Sequential substitutions in a nanobody modelled against an S24 family peptidase from Piscirickettsia salmonis

The target was an S24 family peptidase from Piscirickettsia salmonis, and the binder was a nanobody of 124 residues. Structures and binding effects alike were computed, not measured, so whether any of these designs truly binds is unknown. Residues are numbered sequentially along each chain, which means that nanobody positions do not follow antibody numbering schemes.

Target sequence: MRYVWSNAKNVTNKCFATEQKDSSMSPIIPIDSLLIIDPSKEARDGDYILLLVGKNILLRRYLDAGDTKYYELLNPKFDGIKKEMTKKNRILGVTISVELKL

Starting nanobody sequence: QVQLQESGGGLVQTGGSLRLSCKASGRIFRNSSMAWSRQAPGKQREFVASIILRFGYTYYSGSVKGRFTVSRDNAKETVYLQMNDLKPEDSAVYYCAALVSLVDRGRLRVRRYWGRGTQVTVSS

The two are predicted to dock like this:
């Protein structure tokens, strides 16, 4: 039996954990990093968000340029690094902690 | 405390379908995510699909996208993997896993649980 305490602070009972499963945020947030998500928190410029894009749940960086909001991935090997958010892009929660796998 | 039991594996011909189930014992739903992984002989375990139980949102590996569908029945505390258009390279032991979280004294405790696996064999 192994429990791991998260480094996350101000955790509520709505928070949950998931894992990064693709390389879109590599190397900054590597595959298998533990993500602590707060679905009740409002996204602010520079936050990492869990985002619905098409049919997939993906981790992205949120950018708020005032009139227009964007999401971006951090791996430059991907095409289309920065995209304008649409009504089809639902924010599921804000990442409040990222814990690397060693 | 949490036990995961897979079922529904078996032998099927190429192009066929199978539906796997993963039943959880214990109170894991709402603040958990669940995933399917698979391991063929001599290969490393690889990710197949996941679901965030609270919201029902899913993620699929590229190798199964469009052919496999993960779903949930929260009342039965069960996650399903519908596998369509099966290929010989899908043959593996399929494992379900849960990433279970609990808030304790203002901090998040996280634990991973694995099932025992169920064999899927796809013949030519």
């Amino acid at each position: 039996m192994r429990y791991v305490w998260s480094n996350a602070k101000n955790v509520t009972n709505k928070c949950f954990a998931t894992e990064q499963k693709d390389s879109s945020m590599s190397p900054i947030i590597p595959i298998d990093s533990l993500l602590i998500i707060d679905p009740s928190k409002e996204a602010r410029d520079g936050d990492y968000i869990l985002l619905l894009v098409g049919k997939n749940i993906l981790l992205r960086r949120y950018l708020d340029a005032g009139d227009t909001k964007y999401y971006e991935l951090l791996n430059p090997k991907f095409d289309g690094i920065k995209k304008e958010m649409t009504k089809k892009n639902r924010i599921l929660g804000v990442t409040i902690s990222v814990e690397l796998k060693l | 405390q949490v036990q995961l039991q897979e079922s529904g594996g078996g032998l099927v011909q190429t192009g066929g379908s199978l539906r796997l189930s993963c039943k959880a014992s214990g109170r894991i739903f709402r603040n958990s995510s669940m995933a399917w992984s698979r391991q063929a002989p001599g290969k490393q375990r690889e990710f197949v699909a996941s679901i965030i139980l609270r919201f029902g949102y899913t993620y699929y590996s590229g190798s199964v996208k469009g052919r496999f569908t993960v779903s949930r029945d929260n009342a039965k505390e069960t996650v399903y993997l519908q596998m369509n258009d099966l290929k010989p390279e899908d043959s593996a032991v399929y494992y379900c896993a849960a990433l279970v979280s609990l808030v304790d004294r203002g901090r998040l405790r996280v634990r991973r649980y694995w099932g025992r696996g169920t064999q899927v064999t796809v013949s030519s």

In the starting model, CDR2 and CDR3 of the nanobody supplied most of the interface. From CDR2, I52 and F55 lay against F16 of the target, Y57 covered target residues L52, I57 and L92 and hydrogen-bonded to R90, and Y59 reached K21, N56 and L58 with a hydrogen bond to D22. R54 touched K14. CDR3 ran beside the target's N-terminal segment, where L108 and V110 formed backbone-to-backbone hydrogen bonds with S6 and V4. L99 filled an area around A17, T18, E19 and L34, while R112 formed a salt bridge with E19. This design was the first reference; each mutant below was compared with the best design found up to that point.

The first mutant combined two CDR2 swaps, I52G and Y57F. Together they were predicted to be strongly damaging, and the reference was kept. In the reference, I52 contacted F16 and I57 of the target, and Y57 combined aromatic contacts with its hydrogen bond to R90. The mutant gave no dependable placement on the target, so its new contacts cannot be read. Glycine has no side chain to cover an apolar surface, and phenylalanine lacks the tyrosine hydroxyl; either loss may have contributed, but the pair does not separate them.

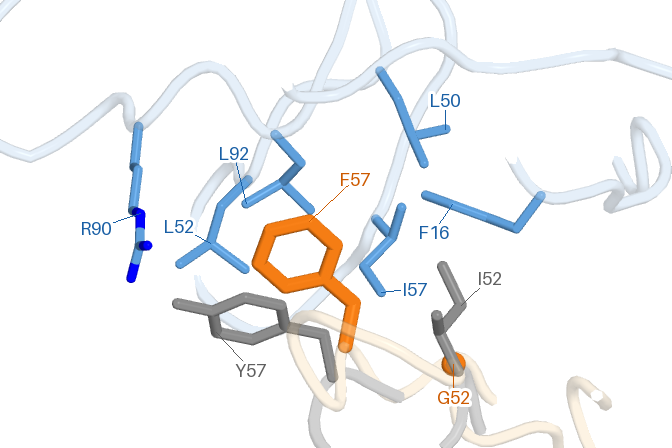
Close-up of I52G and Y57F laid onto the earlier design's pose, with the old side chains in gray, the new ones in orange and target residues including F16, I57, R90 and L92 in blue. In every panel, a dashed line is a polar contact in that particular model; the text follows the consensus of the predictions, so the two can differ.

The next mutant carried R54D, also in CDR2. This swap was predicted to be tolerated, with essentially no change, and the reference stayed in place. R54 had contacted K14 of the target and hydrogen-bonded to its backbone, whereas D54 held no lasting contact. R109 of the nanobody also lost its contact with Y3. The contact at K14 therefore probably contributed little, perhaps because arginine and lysine carry the same charge.

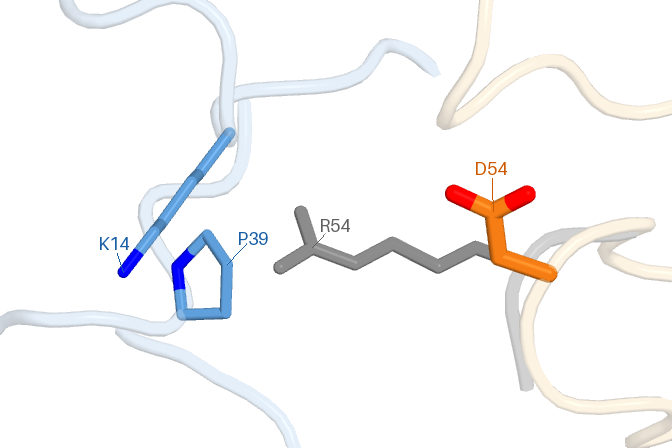
Close-up of R54D, with K14 and P39 of the target.

A single swap, Y57W, followed. It was predicted to stabilize the complex by a large margin, and the mutant became the new reference. Y57 had touched L52, I57 and L92 of the target and hydrogen-bonded to R90. W57 gave up L52 and that hydrogen bond but kept I57 and L92 and added F16. Elsewhere, the backbone of Y60 gained a hydrogen bond to N56, and V103 reached T12. A plausible reason is that the larger, less polar aromatic ring suits this greasy patch better than tyrosine does.

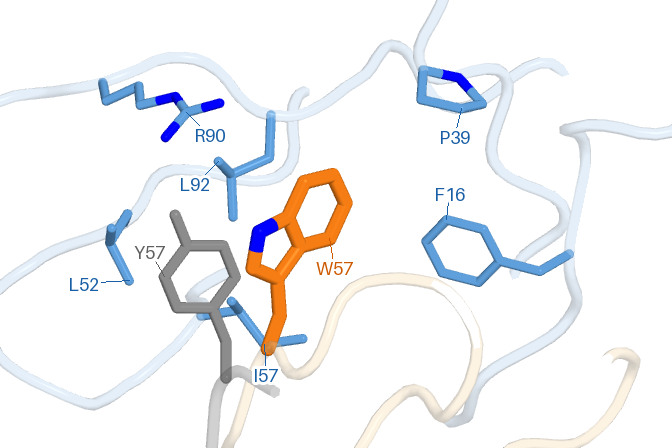
Close-up of Y57W, with target residues including F16, L52, I57, R90 and L92.

Three swaps were then combined: S33T in CDR1, T58S in CDR2 and V110Y in CDR3. The predicted effect was positive, and all three were carried into the reference. T33 kept the hydrogen bond that S33 had made to the backbone of A17. S58 retained its backbone pairing with I57 but lost the side-chain hydrogen bond to the backbone of K55. At position 110 the backbone pairing with V4 survived, while the side chain exchanged contacts with A17 and L102 of the target for V4 and S6, keeping L34. The broader tyrosine may account for some of the gain, although the three swaps were never tested apart.

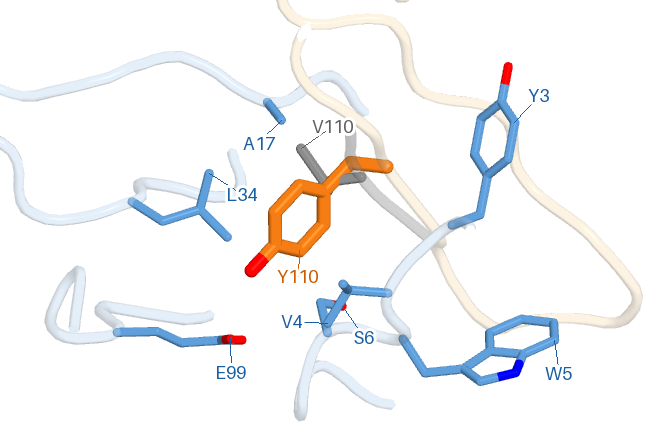
Close-up of V110Y, with target residues including V4, S6, A17 and L34.

The following mutant changed one CDR3 residue, G106S. It was predicted to be severely damaging, and the reference was unchanged. G106 had formed backbone-to-backbone hydrogen bonds with N10 and V11 of the target; with serine there, no reliable pose emerged. Because glycine has no side chain, even a small addition may be poorly accommodated where the two backbones run so close.

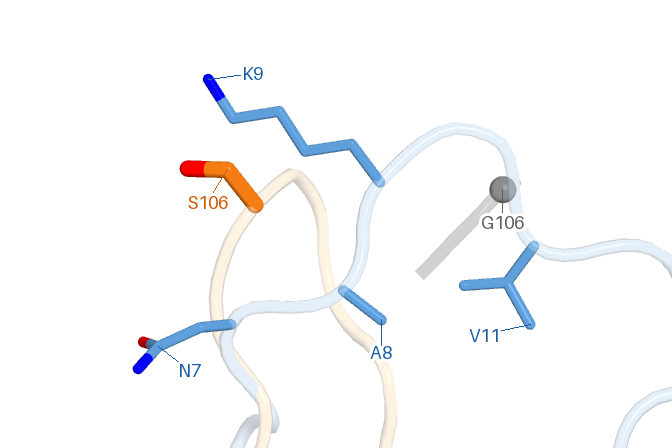
Close-up of G106S laid onto the earlier design's pose, with target residues N7, A8, K9 and V11.

I52F, L99S and Y110V came next as a triple mutant. The combination was expected to hurt binding badly, and it was not carried forward. I52 had covered F16 and I57, L99 had contacted A17, T18, E19 and L34, and Y110 had touched V4, S6 and L34. The mutant's position on the target could not be trusted. L99S puts a small polar group where a larger apolar one had been, a likely cost, but the blame cannot be divided among the three.

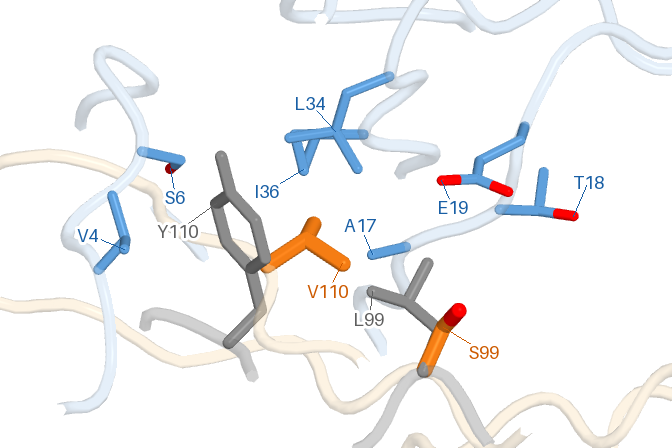
Close-up of L99S and Y110V laid onto the earlier design's pose, with target residues including V4, S6, A17, E19 and L34.

In the next mutant, I52T was paired with L108F. The pair was predicted to destabilize the complex strongly, so the reference stood. T52 kept F16 but lost I57. F108 made more contacts than L108, adding S6, C15 and A17, yet one of its two backbone hydrogen bonds to S6 disappeared. Y59 also let go of D22 and L58, and L99 of T18. The extra bulk at position 108 may have disturbed its surroundings, showing that a longer list of contacts need not mean a better prediction.

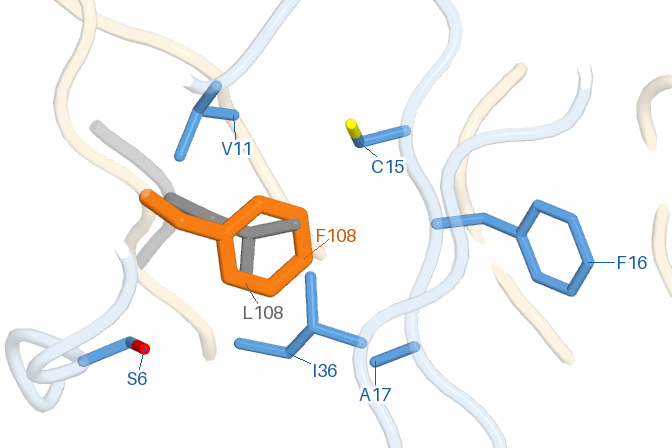
Close-up of L108F, with target residues S6, V11, C15, F16, A17 and I36.

Another triple mutant joined Y59L in CDR2 to G106Y and Y113V in CDR3. It was predicted to be highly damaging and was set aside. Y59 had contacted K21, D22, N56, I57 and L58, with a hydrogen bond to D22; G106 had paired with N10 and V11; Y113 had only grazed Y3. None of these contacts could be followed in the mutant, which lacked a dependable pose. G106Y is a reasonable suspect, since G106S alone had also been predicted to be harmful, but this mutant does not isolate it.

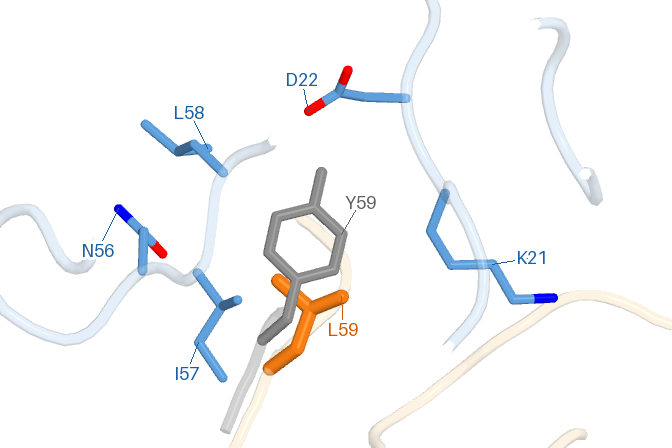
Close-up of Y59L, with target residues K21, D22, N56, I57 and L58.

D104S, L108P and Y110E, all in CDR3, were introduced together. Their combined predicted effect was sharply negative, and the reference was retained. D104 had made only slight contact with W5, whereas L108 had paired with S6 and covered V11, F16 and I36, and Y110 had paired with V4. The model found no convincing placement for the mutant. Proline cannot donate a backbone hydrogen bond, and glutamate brings charge to a partly apolar site, so both are plausible contributors.

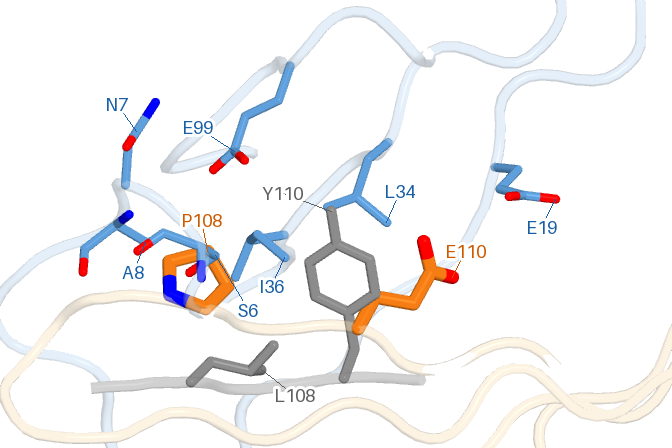
Close-up of L108P and Y110E laid onto the earlier design's pose, with target residues including S6, E19, L34 and I36.

The next mutant combined F29S in CDR1 with Y59A in CDR2. It was predicted to be advantageous, and both swaps entered the reference. Neither F29 nor S29 held a lasting contact with the target. A59 touched only I57, having lost K21, D22, N56 and L58 along with the hydrogen bond to D22. R107 also came near K9, a pairing of like charges. These contacts do not explain the gain, and the two swaps were not separated.

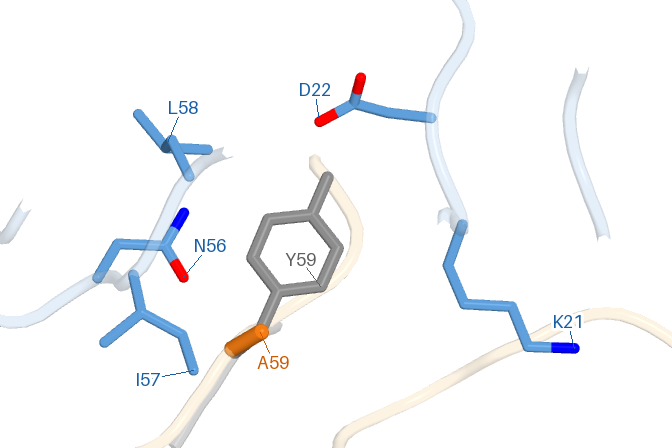
Close-up of Y59A, with target residues K21, D22, N56, I57 and L58.

I52F was then tried by itself. It was expected to hurt, and I52 was kept. F52 still met F16 but lost I57. T33 no longer touched T18, and F55 let go of both F16 and P39; a new hydrogen bond from S101 to the backbone of A17 and a contact between L108 and C15 did not make up for this in the prediction. The bulkier ring probably fits less well beside F55 than isoleucine does.

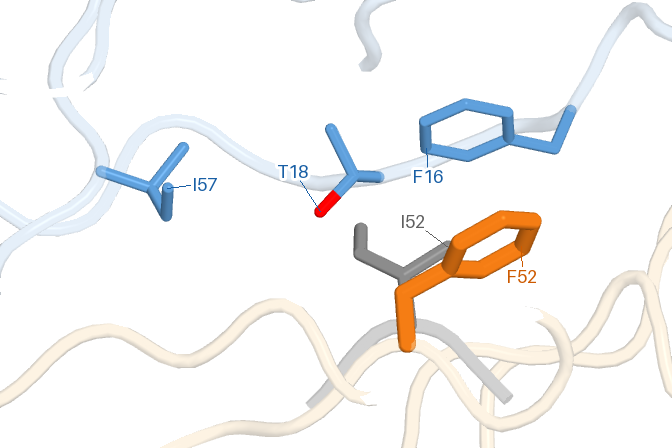
Close-up of I52F, with target residues F16, T18 and I57.

At the same position, I52T was also tested alone. The swap was predicted to be damaging, and isoleucine again remained in the reference. T52 kept F16 and lost I57, as F52 had. N31 lost its hydrogen bonds to the backbones of N13 and C15, and T33 its contact with T18. Threonine is smaller and more polar than isoleucine, which probably suits an apolar contact less well.

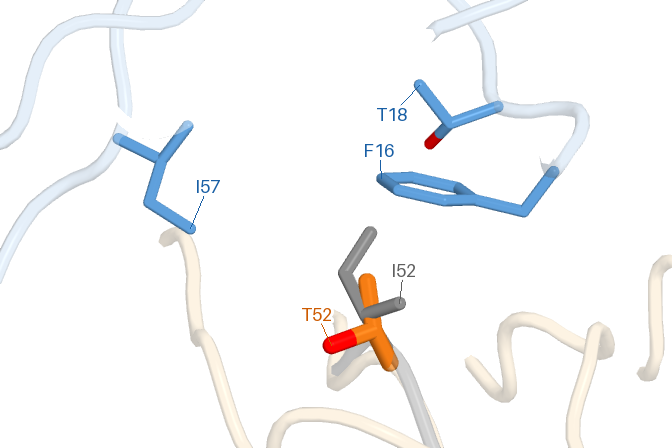
Close-up of I52T, with target residues F16, T18 and I57.

V103T, a conservative swap in CDR3, followed. It was predicted to be neutral, so the reference did not change. Both V103 and T103 lay against V11 of the target, although N31 lost its hydrogen bond to the backbone of N13. The similar size of the two side chains probably explains why either is accepted.

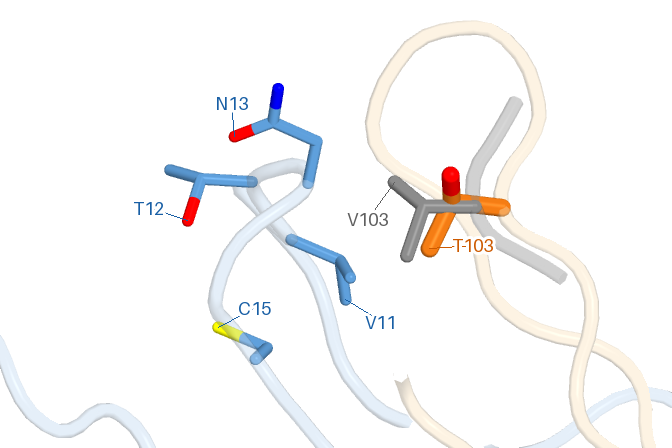
Close-up of V103T, with target residues V11, T12, N13 and C15.

T33H in CDR1 was next joined to G106Y in CDR3. The double mutant was predicted to destabilize the complex severely and was not adopted. H33 hydrogen-bonded to T18 in place of the backbone of A17. Y106 lost both backbone pairings, with N10 and V11, and merely brushed V11. A59 also lost I57. The missing pairings at position 106 are the likelier cause, though T33H may have contributed.

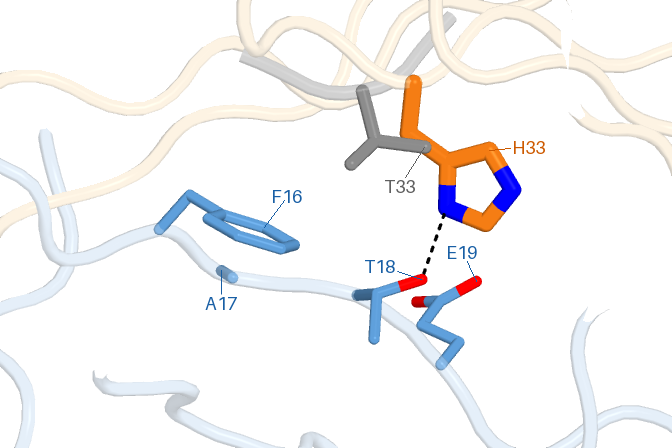
Close-up of T33H, with target residues F16, A17, T18 and E19.

Y110N was tested as a single swap. The predicted effect was strongly negative, and Y110 stayed. Tyrosine had contacted V4, S6 and L34 while its backbone paired with V4; the asparagine mutant yielded no trustworthy pose. A small, polar side chain probably covers this partly apolar site poorly.

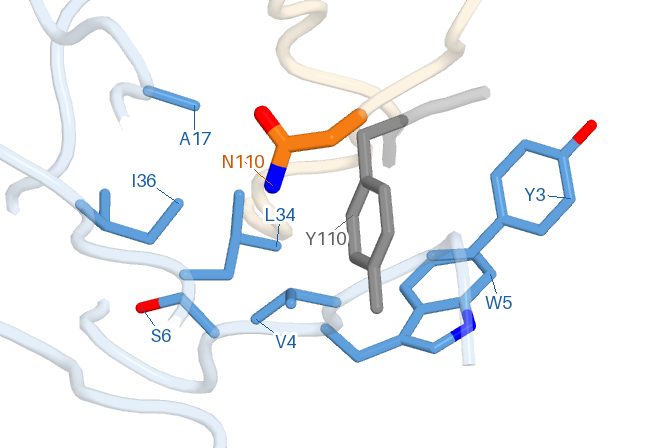
Close-up of Y110N, with target residues including V4, S6, A17, L34 and I36.

L102I, again in CDR3, was predicted to be tolerated, with no meaningful change, and the reference was left as it was. Leucine and isoleucine both lay against Y3 of the target. They are equal in size and similarly apolar, which fits the neutral result.

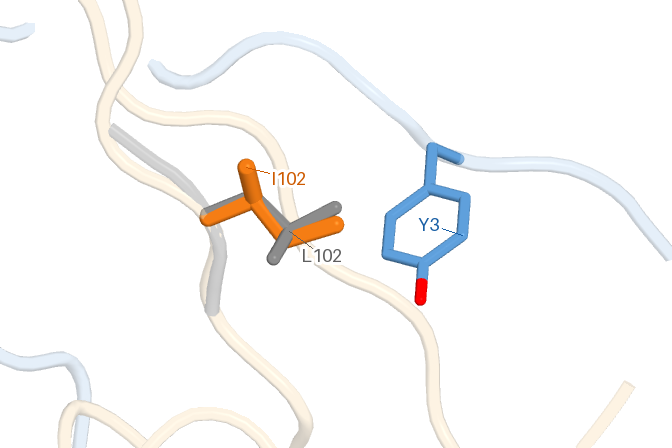
Close-up of L102I, with Y3 of the target.

The best design overall was therefore the reference set by F29S plus Y59A. It differed from the start by F29S, S33T, Y57W, T58S, Y59A and V110Y, and was predicted to bind far better than the starting design, with a confidently modelled interface.

Final nanobody sequence: QVQLQESGGGLVQTGGSLRLSCKASGRISRNSTMAWSRQAPGKQREFVASIILRFGWSAYSGSVKGRFTVSRDNAKETVYLQMNDLKPEDSAVYYCAALVSLVDRGRLRYRRYWGRGTQVTVSS

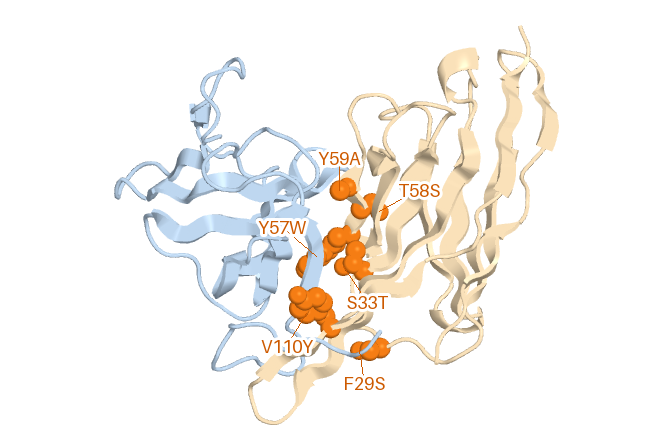
The whole final complex, with the target in pale blue, the nanobody in pale orange and the side chains that differ from the start as orange spheres.

For this target, the predictions favor a nanobody that covers the apolar patch around F16, I57 and L92 while CDR3 pairs with the N-terminal segment. Position 57 calls for a large aromatic side chain, and tryptophan was clearly preferred to tyrosine. Position 52 favors isoleucine: phenylalanine and threonine were each predicted to be worse alone, and both lost I57. At position 110, tyrosine was strongly favored over asparagine; its advantage over valine is less certain, because that swap arrived with two others.

Position 106 is best left as glycine, since serine alone was predicted to be very harmful and tyrosine appeared only in failing combinations. Leucine is the safer choice at positions 99 and 108, though their replacements were tested only alongside other swaps. Small apolar changes at 102 and the valine-to-threonine swap at 103 appear to matter little, as does the charge at 54. Alanine is acceptable at 59 in the best design, despite making fewer contacts than tyrosine. The salt bridge from R112 to E19 was never tested and is reasonable to keep. What the predictions advise against is bulk or any added side chain at 106, polar or poorly fitting residues at 52, and a small polar residue at 110.